# Tuning a nanobody against LolB

An arginine stands on one strand of the bacterial outer-membrane lipoprotein LolB, offering a long, positively charged side chain at a site otherwise rich in glutamates. A nanobody meets this surface with all three of its CDR loops.

Target sequence: MRFLAAGTVALLFAACGAATEGIPPEALVVSARDAYVEARSVARSWDGAARLRYVEGEGVAATGVVAPEEGIWRFHYTALDRPQELVVEVSALETASAERPETSPPGYVIGDNALGASWIDSREVVEAIAAAGTAPAGPLSLLLVPTRPAQWVVRSAGDGRWRVHAETGELLSP

Starting nanobody: QVQLVESGGGLVQPGRSLRLSCAASGYSIEFSTLAWYRQAPGKQRELVASITGKGKTNYADSVKGRFTISRDNGKNTVYLQMNSLKPEDTAVYYCNVMIGFYWGQGTQVTVSS

This is the structural model for those sequences.
């Protein structure tokens, strides 16, 4: 979304003064990989050797994206000479960042592990879950953690729980 | 470090009300889906209510019309107003941020004559 400069309202001047109501809300959606482009740029400006520790997604639709004012991606970065992590938050409408005390992904001990470049997008994660016969229902929470192998951990408000191999998309045991 | 601190639980008579609060620290709730779960002895934890970043709510059928979830992003706090309490509402109530991942320690609600 933001990468297309689609935050430029492609205003439909259908009548004087009323052009914005024609923009479909679904056109402003952001997957994890869409958000990563923004987050990586912010992290590199913060520290050229920034390493991505883990990713959180909240309010993620069953399609694997967040919509305006509904959900967010959080990217947790570290760098050698810094005592705090950088958290980059990317929504469909804006990007923000802050330095904060280093955190760990909930339920996982990752030590000094970091995520590489080879992980599948959140859209692919939800597609893999649906293909296995158990379609996820939103809103979802997603966690990308640098375990060995790296994995996506997915939860829904009901009893939905899934683990997906981050590079191959293979469903793992919960 | 993320901390969730619930308060407002207690012992009350049937038909009375309680308001639970959950204050978050180390974590901004602004865009988060927030939830209350409960667990009665010998039972599985169940979703009671949730509220999205835009304020869309969802409730378990057993509490609809009696319970109201709300959020105050300025205070980084989520609330559960529980009216017309019944003995079957007796449980430990847990605040949850990032559905299924961040949990408080829980607050006991006991509804008994």
């Amino acid at each position: 979304m933001r990468f297309l400069a689609a935050g430029t309202v492609a205003l439909l001047f259908a009548a004087c003064g009323a052009a914005t109501e024609g923009i479909p809300p679904e056109a402003l959606v952001v997957s994890a990989r869409d958000a990563y482009v923004e987050a990586r740029s912010v992290a590199r400006s913060w520290d050229g050797a920034a390493r991505l520790r883990y990713v959180e997604g909240e309010g993620v639709a069953a399609t694997g994206v967040v919509a305006p004012e509904e959900g967010i991606w959080r990217f947790h970065y570290t760098a050698l000479d810094r005592p705090q992590e950088l958290v980059v938050e990317v929504s469909a409408l804006e990007t923000a960042s802050a330095e904060r005390p280093e955190t760990s992904p909930p339920g996982y001990v990752i030590g000094d592990n970091a995520l590489g470049a080879s992980w599948i997008d959140s859209r692919e994660v939800v597609e893999a879950i649906a293909a296995a016969g158990t379609a996820p229902a939103g809103p979802l929470s997603l966690l990308l953690v640098p375990t060995r192998p790296a994995q996506w951990v997915v939860r829904s408000a009901g009893d939905g729980r899934w683990r997906v191999h981050a590079e191959t998309g293979e469903l793992l045991s919960p | 470090q993320v901390q969730l601190v619930e308060s407002g639980g207690g012992l009350v008579q049937p038909g009375r009300s309680l308001r639970l609060s959950c204050a978050a620290s180390g974590y901004s709730i602004e865009f988060s889906t927030l939830a209350w779960y409960r667990q009665a002895p010998g039972k599985q934890r169940e979703l009671v209510a949730s509220i999205t970043g835009k304020g869309k709510t969802n409730y378990a059928d057993s509490v609809k019309g009696r319970f109201t979830i709300s959020r105050d992003n300025g205070k980084n706090t989520v609330y559960l107003q529980m009216n017309s309490l019944k003995p079957e509402d007796t449980a430990v109530y847990y605040c949850n941020v990032m559905i299924g991942f961040y949990w408080g320690q829980g607050t006991q609600v006991t509804v008994s004559s």

All structures and effects described here come from a predictive model, not from measurement, and real binding may differ. Residues are numbered sequentially along each chain, not by an antibody scheme. Each design adds a mutation to the parent, the best nanobody up to that point.

## CDR3 and CDR2 around Arg155 and Glu70

The predicted affinity conferred by p.Phe101Tyr trails that of the parent by far. The binder's Phe101 nestles among LolB's Pro106, Ser141, Leu143, Val153 and Arg155, whereas the tyrosine design cannot be placed reliably. This largely nonpolar pocket may have neither room nor a partner for the added hydroxyl.

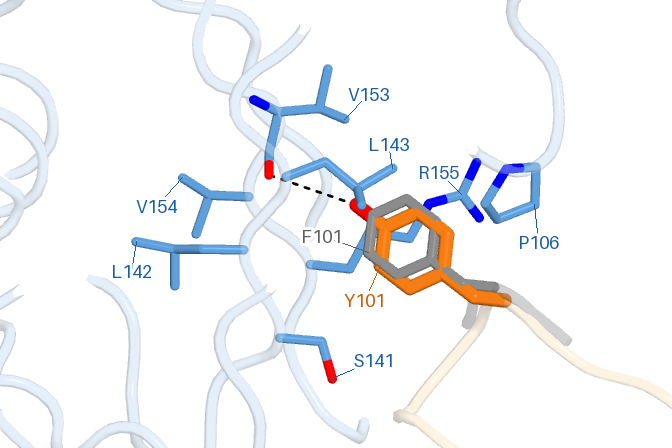
The p.Phe101Tyr mutation near LolB's Pro106, Leu143, Val153 and Arg155, with the old side chain gray, the new one orange and target residues blue. In every panel, a dashed line is a polar contact in that particular model; the text counts only contacts that most of the models share.

The nanobody carrying p.Thr52Ser is expected to underperform the parent. Thr52 in CDR2 hydrogen-bonds to the target's Glu70, but serine makes no lasting contact, and the bond from framework Tyr37 to the target's Ala157 backbone also disappears. Threonine's methyl group may help orient its hydroxyl.

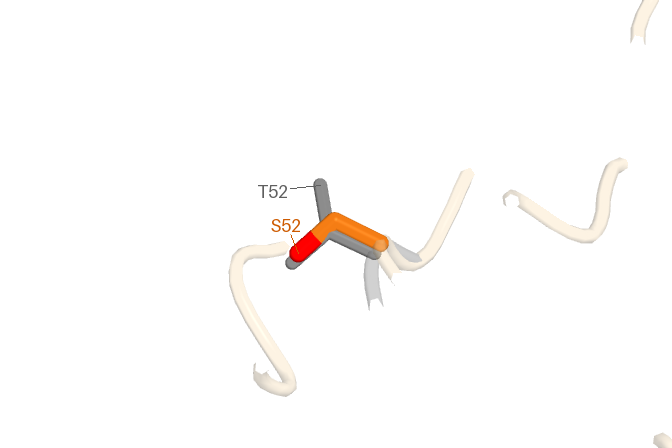
The p.Thr52Ser mutation, with the old binder laid onto the new pose and no target residue near enough to draw.

Modelled binding with p.Ile99Gln worsens sharply. Ile99 in CDR3 rests against LolB's Ser156 and Ala157, and its backbone bonds to Ser141. With glutamine the model finds no dependable pose, perhaps because the longer side chain does not fit beside these strands.

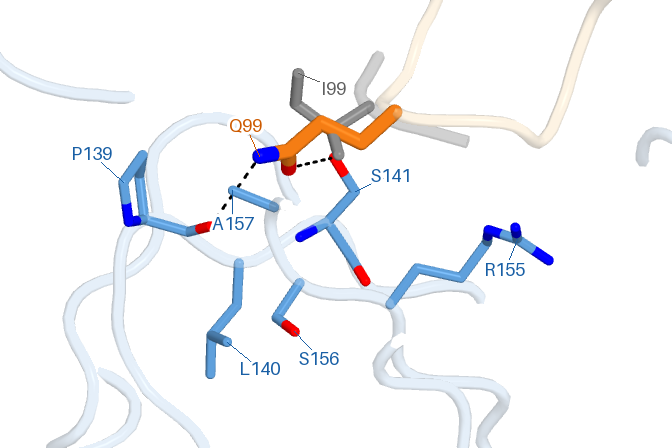
The p.Ile99Gln mutation near the target's Ser141, Ser156 and Ala157.

The computed affinity conferred by p.Lys54His falls below the parent's. Lys54 in CDR2 lies along the target's Glu69 and Glu70. Histidine keeps that contact and bonds to their backbone, but the binder's Thr52 loses its bond to Glu70. A mostly neutral ring probably suits this acidic loop less well than a positive charge.

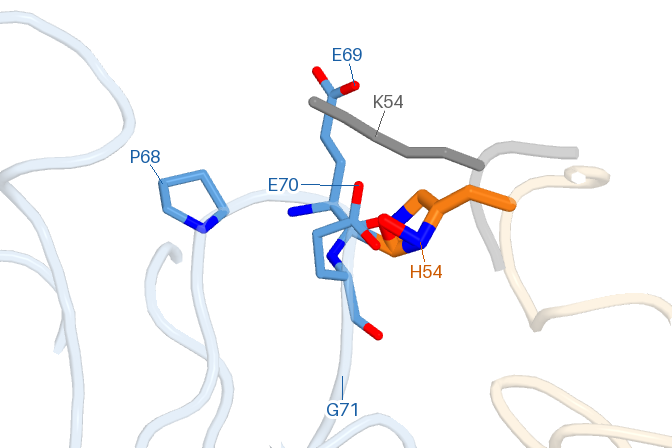
The p.Lys54His mutation beside the target's Glu69 and Glu70.

## CDR3 beside Ser141

The nanobody carrying p.Met98Ala is predicted to outperform the parent. Met98 presses against LolB's Glu56, Glu58 and Ser141, while alanine only grazes the last two. Elsewhere, the binder's Lys54 forms a salt bridge with Glu70, Phe31 reaches Glu70 and Ile99 reaches Leu140, although Tyr37 and Thr52 lose their hydrogen bonds. Removing bulk plausibly lets the loops settle differently. This design becomes the parent.

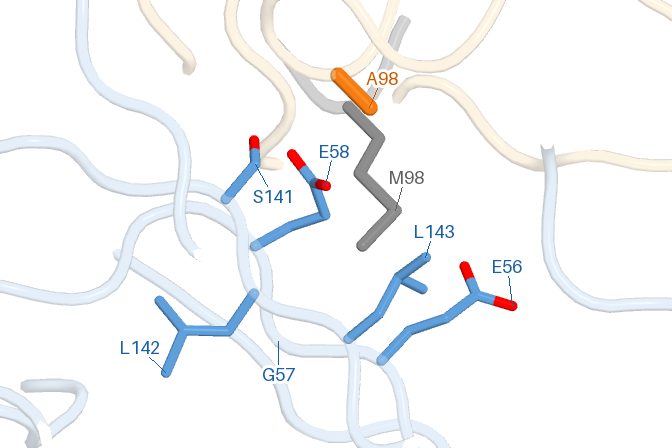
The p.Met98Ala mutation near the target's Glu56, Glu58 and Ser141.

Predicted binding with p.Ile99Asn improves. Isoleucine now leans on the target's Leu140, Ser141, Arg155 and Ser156. Asparagine stays against the last two and hydrogen-bonds to Ser141 and to the backbone of Pro139 and Ala157. Its short amide seems to match these polar groups in a way that glutamine's longer one may not, although glutamine was tested with Met98 still present. The mutation is carried forward.

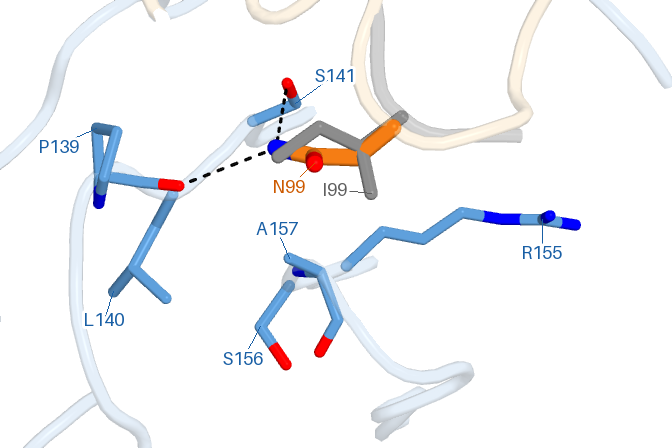
The p.Ile99Asn mutation among the target's Pro139, Ser141, Arg155 and Ala157.

## The Pro139 loop and the Leu143 pocket

The expected affinity conferred by p.Thr52Leu roughly equals that of the parent. The binder's Thr52 now touches LolB's Pro139 instead of bonding to Glu70, and leucine does the same, suggesting that the hydroxyl is dispensable in this pose. The binder's Phe31 loses touch with Glu58, and the parent stays unchanged.

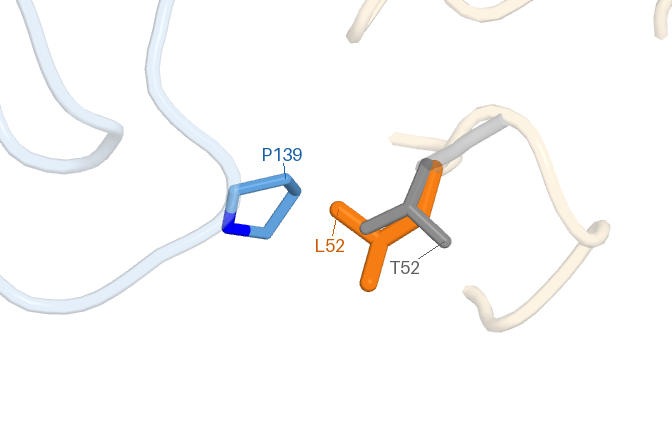
The p.Thr52Leu mutation next to the target's Pro139.

The nanobody carrying p.Phe101Pro is computed to bind far less well than the parent. Phenylalanine fills the space between the target's Pro106, Leu143, Val153 and Arg155, and with proline no trustworthy complex emerges. Proline probably leaves the pocket largely empty while constraining the CDR3 backbone.

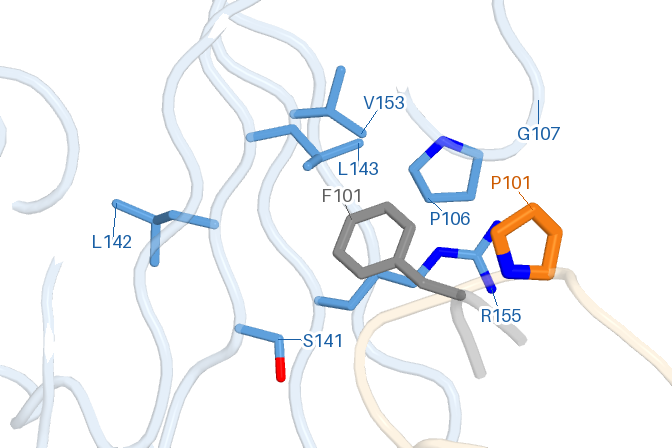
The p.Phe101Pro variant laid onto the earlier design's pose, near the target's Pro106, Leu143, Val153 and Arg155.

## CDR1 by Glu58 and Arg74

Modelled binding with p.Phe31Trp holds about level. Both rings cover LolB's Glu58 and the stretch from Glu69 to Ile72. The site appears to accommodate a larger aromatic group without rewarding it, so Phe31 is retained.

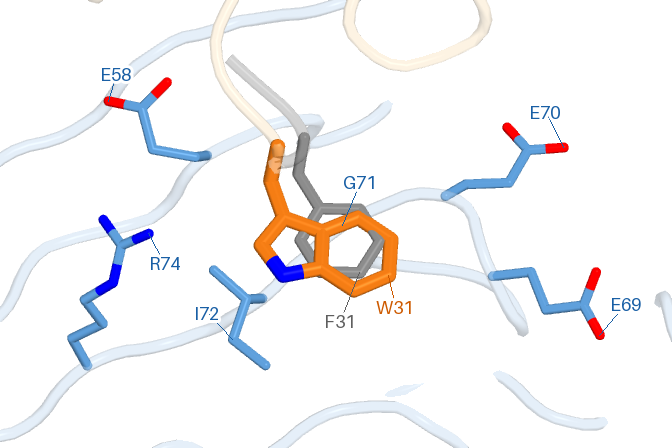
The p.Phe31Trp mutation against the target's Glu58, Glu69, Glu70 and Ile72.

The predicted affinity conferred by p.Glu30Arg exceeds that of the parent. The binder's Glu30 only brushes the target's Arg74, and arginine has no consistent partner. The binder's Tyr27 gains contact with Glu58, while Ser28 and Gly100 lose backbone bonds to Arg74 and Arg155, respectively. These contacts do not clearly explain the gain, though reversing a negative charge near an acidic surface may help. This design is the new parent.

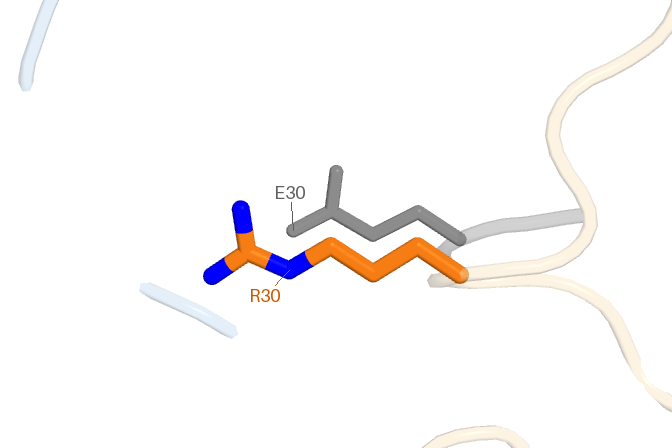
The p.Glu30Arg mutation, with no target residue near enough to draw.

## CDR3 across the strands

The nanobody carrying p.Ala98Leu is expected to underperform the parent by a wide margin. Ala98 bonds through its backbone to LolB's Ser141, whereas leucine pushes its side chain against Ser141 and Glu58. The pose shifts: the binder's Arg30 finds a salt bridge with the target's Glu94, but Phe31 leaves Glu58 and Glu70. Crowding is the likely cause.

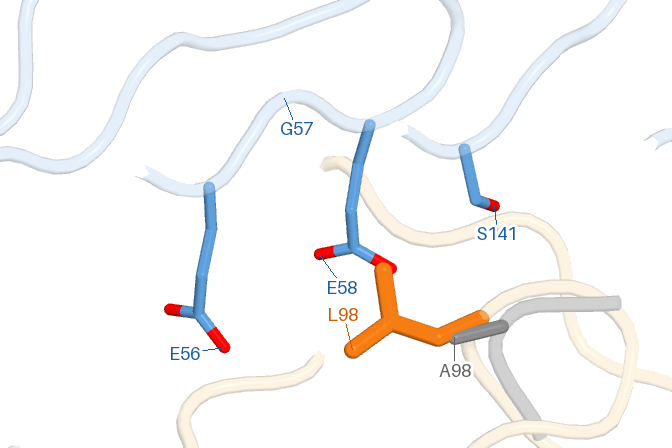
The p.Ala98Leu mutation near the target's Glu58 and Ser141.

Computed binding with p.Ala98Phe worsens greatly. The ring contacts the target's Glu56, Glu58 and Ser141, much as methionine did, in place of alanine's backbone bond to Ser141. The binder's Phe31 again parts from Glu58. Methionine, leucine and phenylalanine all fare worse than alanine, which suggests that space here is tight despite the extra contacts they make.

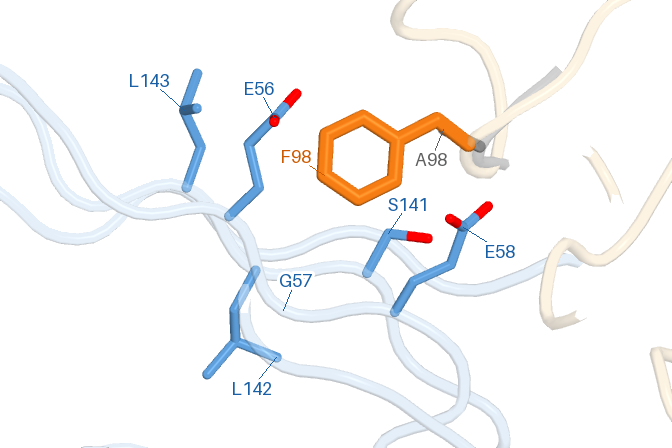
The p.Ala98Phe mutation near the target's Glu56, Glu58 and Ser141.

The modelled affinity conferred by p.Gly100Tyr trails far behind the parent's. The binder's Gly100 scarcely meets LolB's Arg155, while tyrosine lies against both Arg155 and Asp159. The binder's Tyr27 loses contact with Glu58, though Ser28 and Tyr102 gain hydrogen bonds. The contacts alone do not account for the drop, but CDR3 may need glycine's flexibility at this point.

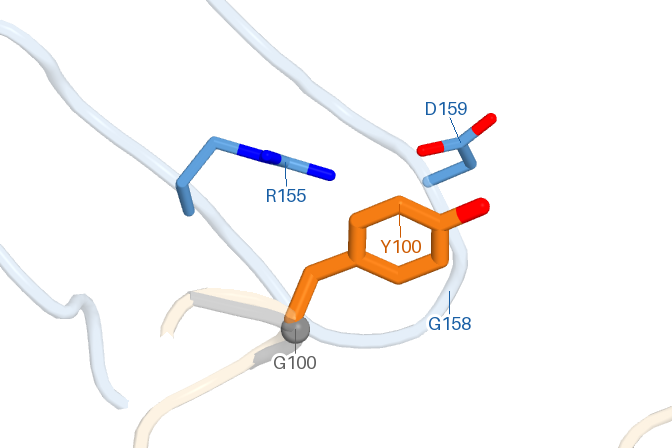
The p.Gly100Tyr mutation beside the target's Arg155 and Asp159.

## The loops around the strands

The nanobody carrying p.Thr52Ile is predicted to bind less well than the parent. Like threonine and leucine, isoleucine touches the target's Pro139. Hydrogen bonds appear elsewhere, but the binder's Tyr27 and Phe31 both lose contact with Glu58. Nothing at position 52 itself explains why isoleucine costs something when leucine did not.

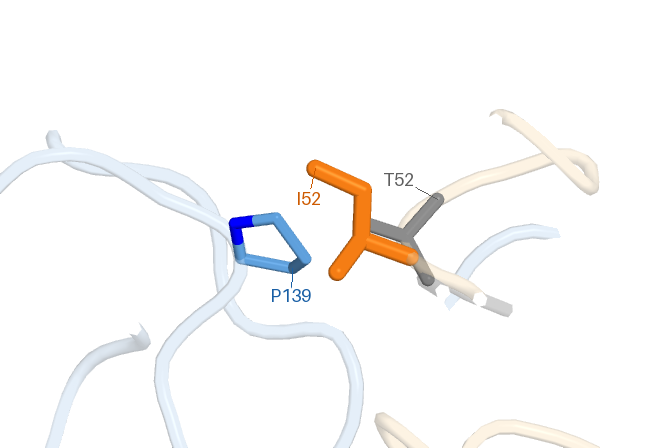
The p.Thr52Ile mutation next to the target's Pro139.

Expected binding with p.Tyr102Leu worsens. Either side chain at this CDR3 position rests on LolB's Pro106. CDR1 gains backbone bonds to the target's Arg74 and Gly59, while its Tyr27 loses contact with Glu58. A flat aromatic ring may sit better against proline than a branched chain does.

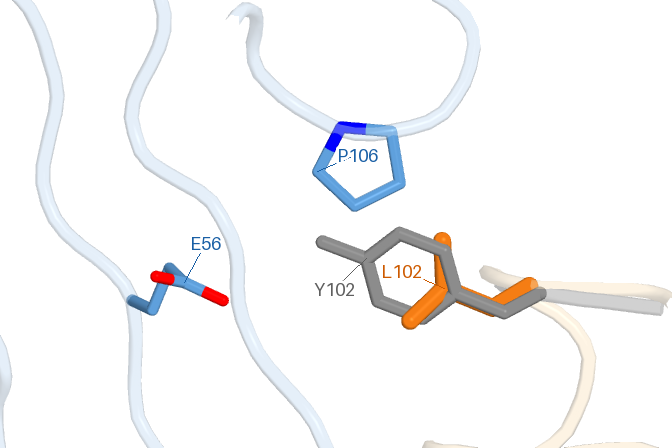
The p.Tyr102Leu mutation near the target's Glu56 and Pro106.

The computed affinity conferred by p.Phe31Met falls far short of the parent's. Methionine still spans the target's Glu69 to Ile72 but no longer touches Glu58, and the binder's Tyr27 also loses contact there, although Ser32 gains it. Since tryptophan is tolerated, the position seems to call for a broad, rigid ring.

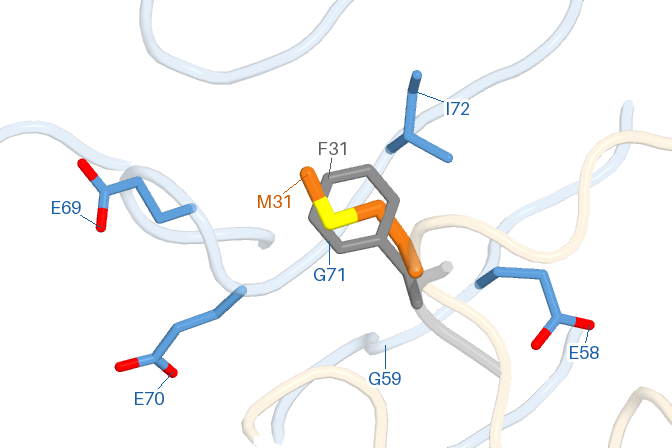
The p.Phe31Met mutation near the target's Glu58, Glu69, Glu70 and Ile72.

## The whole interface

The best design combines p.Glu30Arg, p.Met98Ala and p.Ile99Asn. It is predicted to bind far better than the starting nanobody, with a confidently modelled interface.

Final nanobody: QVQLVESGGGLVQPGRSLRLSCAASGYSIRFSTLAWYRQAPGKQRELVASITGKGKTNYADSVKGRFTISRDNGKNTVYLQMNSLKPEDTAVYYCNVANGFYWGQGTQVTVSS

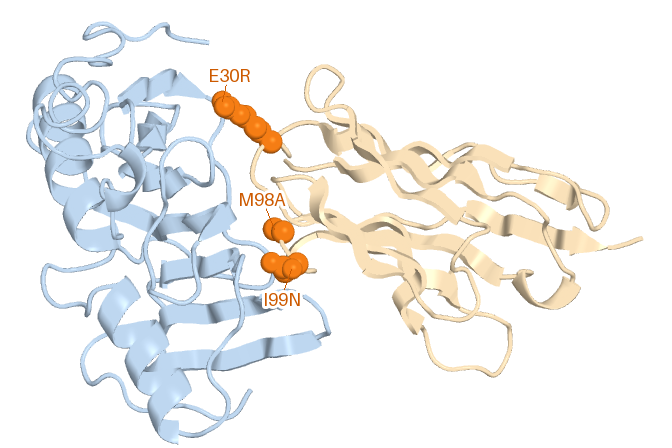
The final complex, with LolB pale blue, the nanobody pale orange and the side chains that differ from the start as orange spheres.

The predictions favor a closely fitted CDR3. They prefer a small alanine at 98, a short asparagine at 99 bonding to LolB's Ser141 and nearby backbone, and glycine over tyrosine at 100. Phe101 fills the pocket by the target's Leu143 and Val153, and Tyr102 lays a ring on Pro106.

In CDR1, they favor an aromatic residue at 31 covering the target's Glu58 and Glu69 to Ile72, and arginine over glutamate at 30. The binder's Tyr27 and Ser32 hydrogen-bond to Glu58, and framework Tyr37 to Asp159, though none of these is tested by mutation. In CDR2, Lys54 supplies a positive charge for the target's Glu70, and threonine or leucine serves at 52.

Above all, the predictions argue against bulk at 98 or 100, glutamine at 99, tyrosine or proline at 101 and methionine at 31. Added contacts alone are a poor guide on this surface, where fit appears to matter more.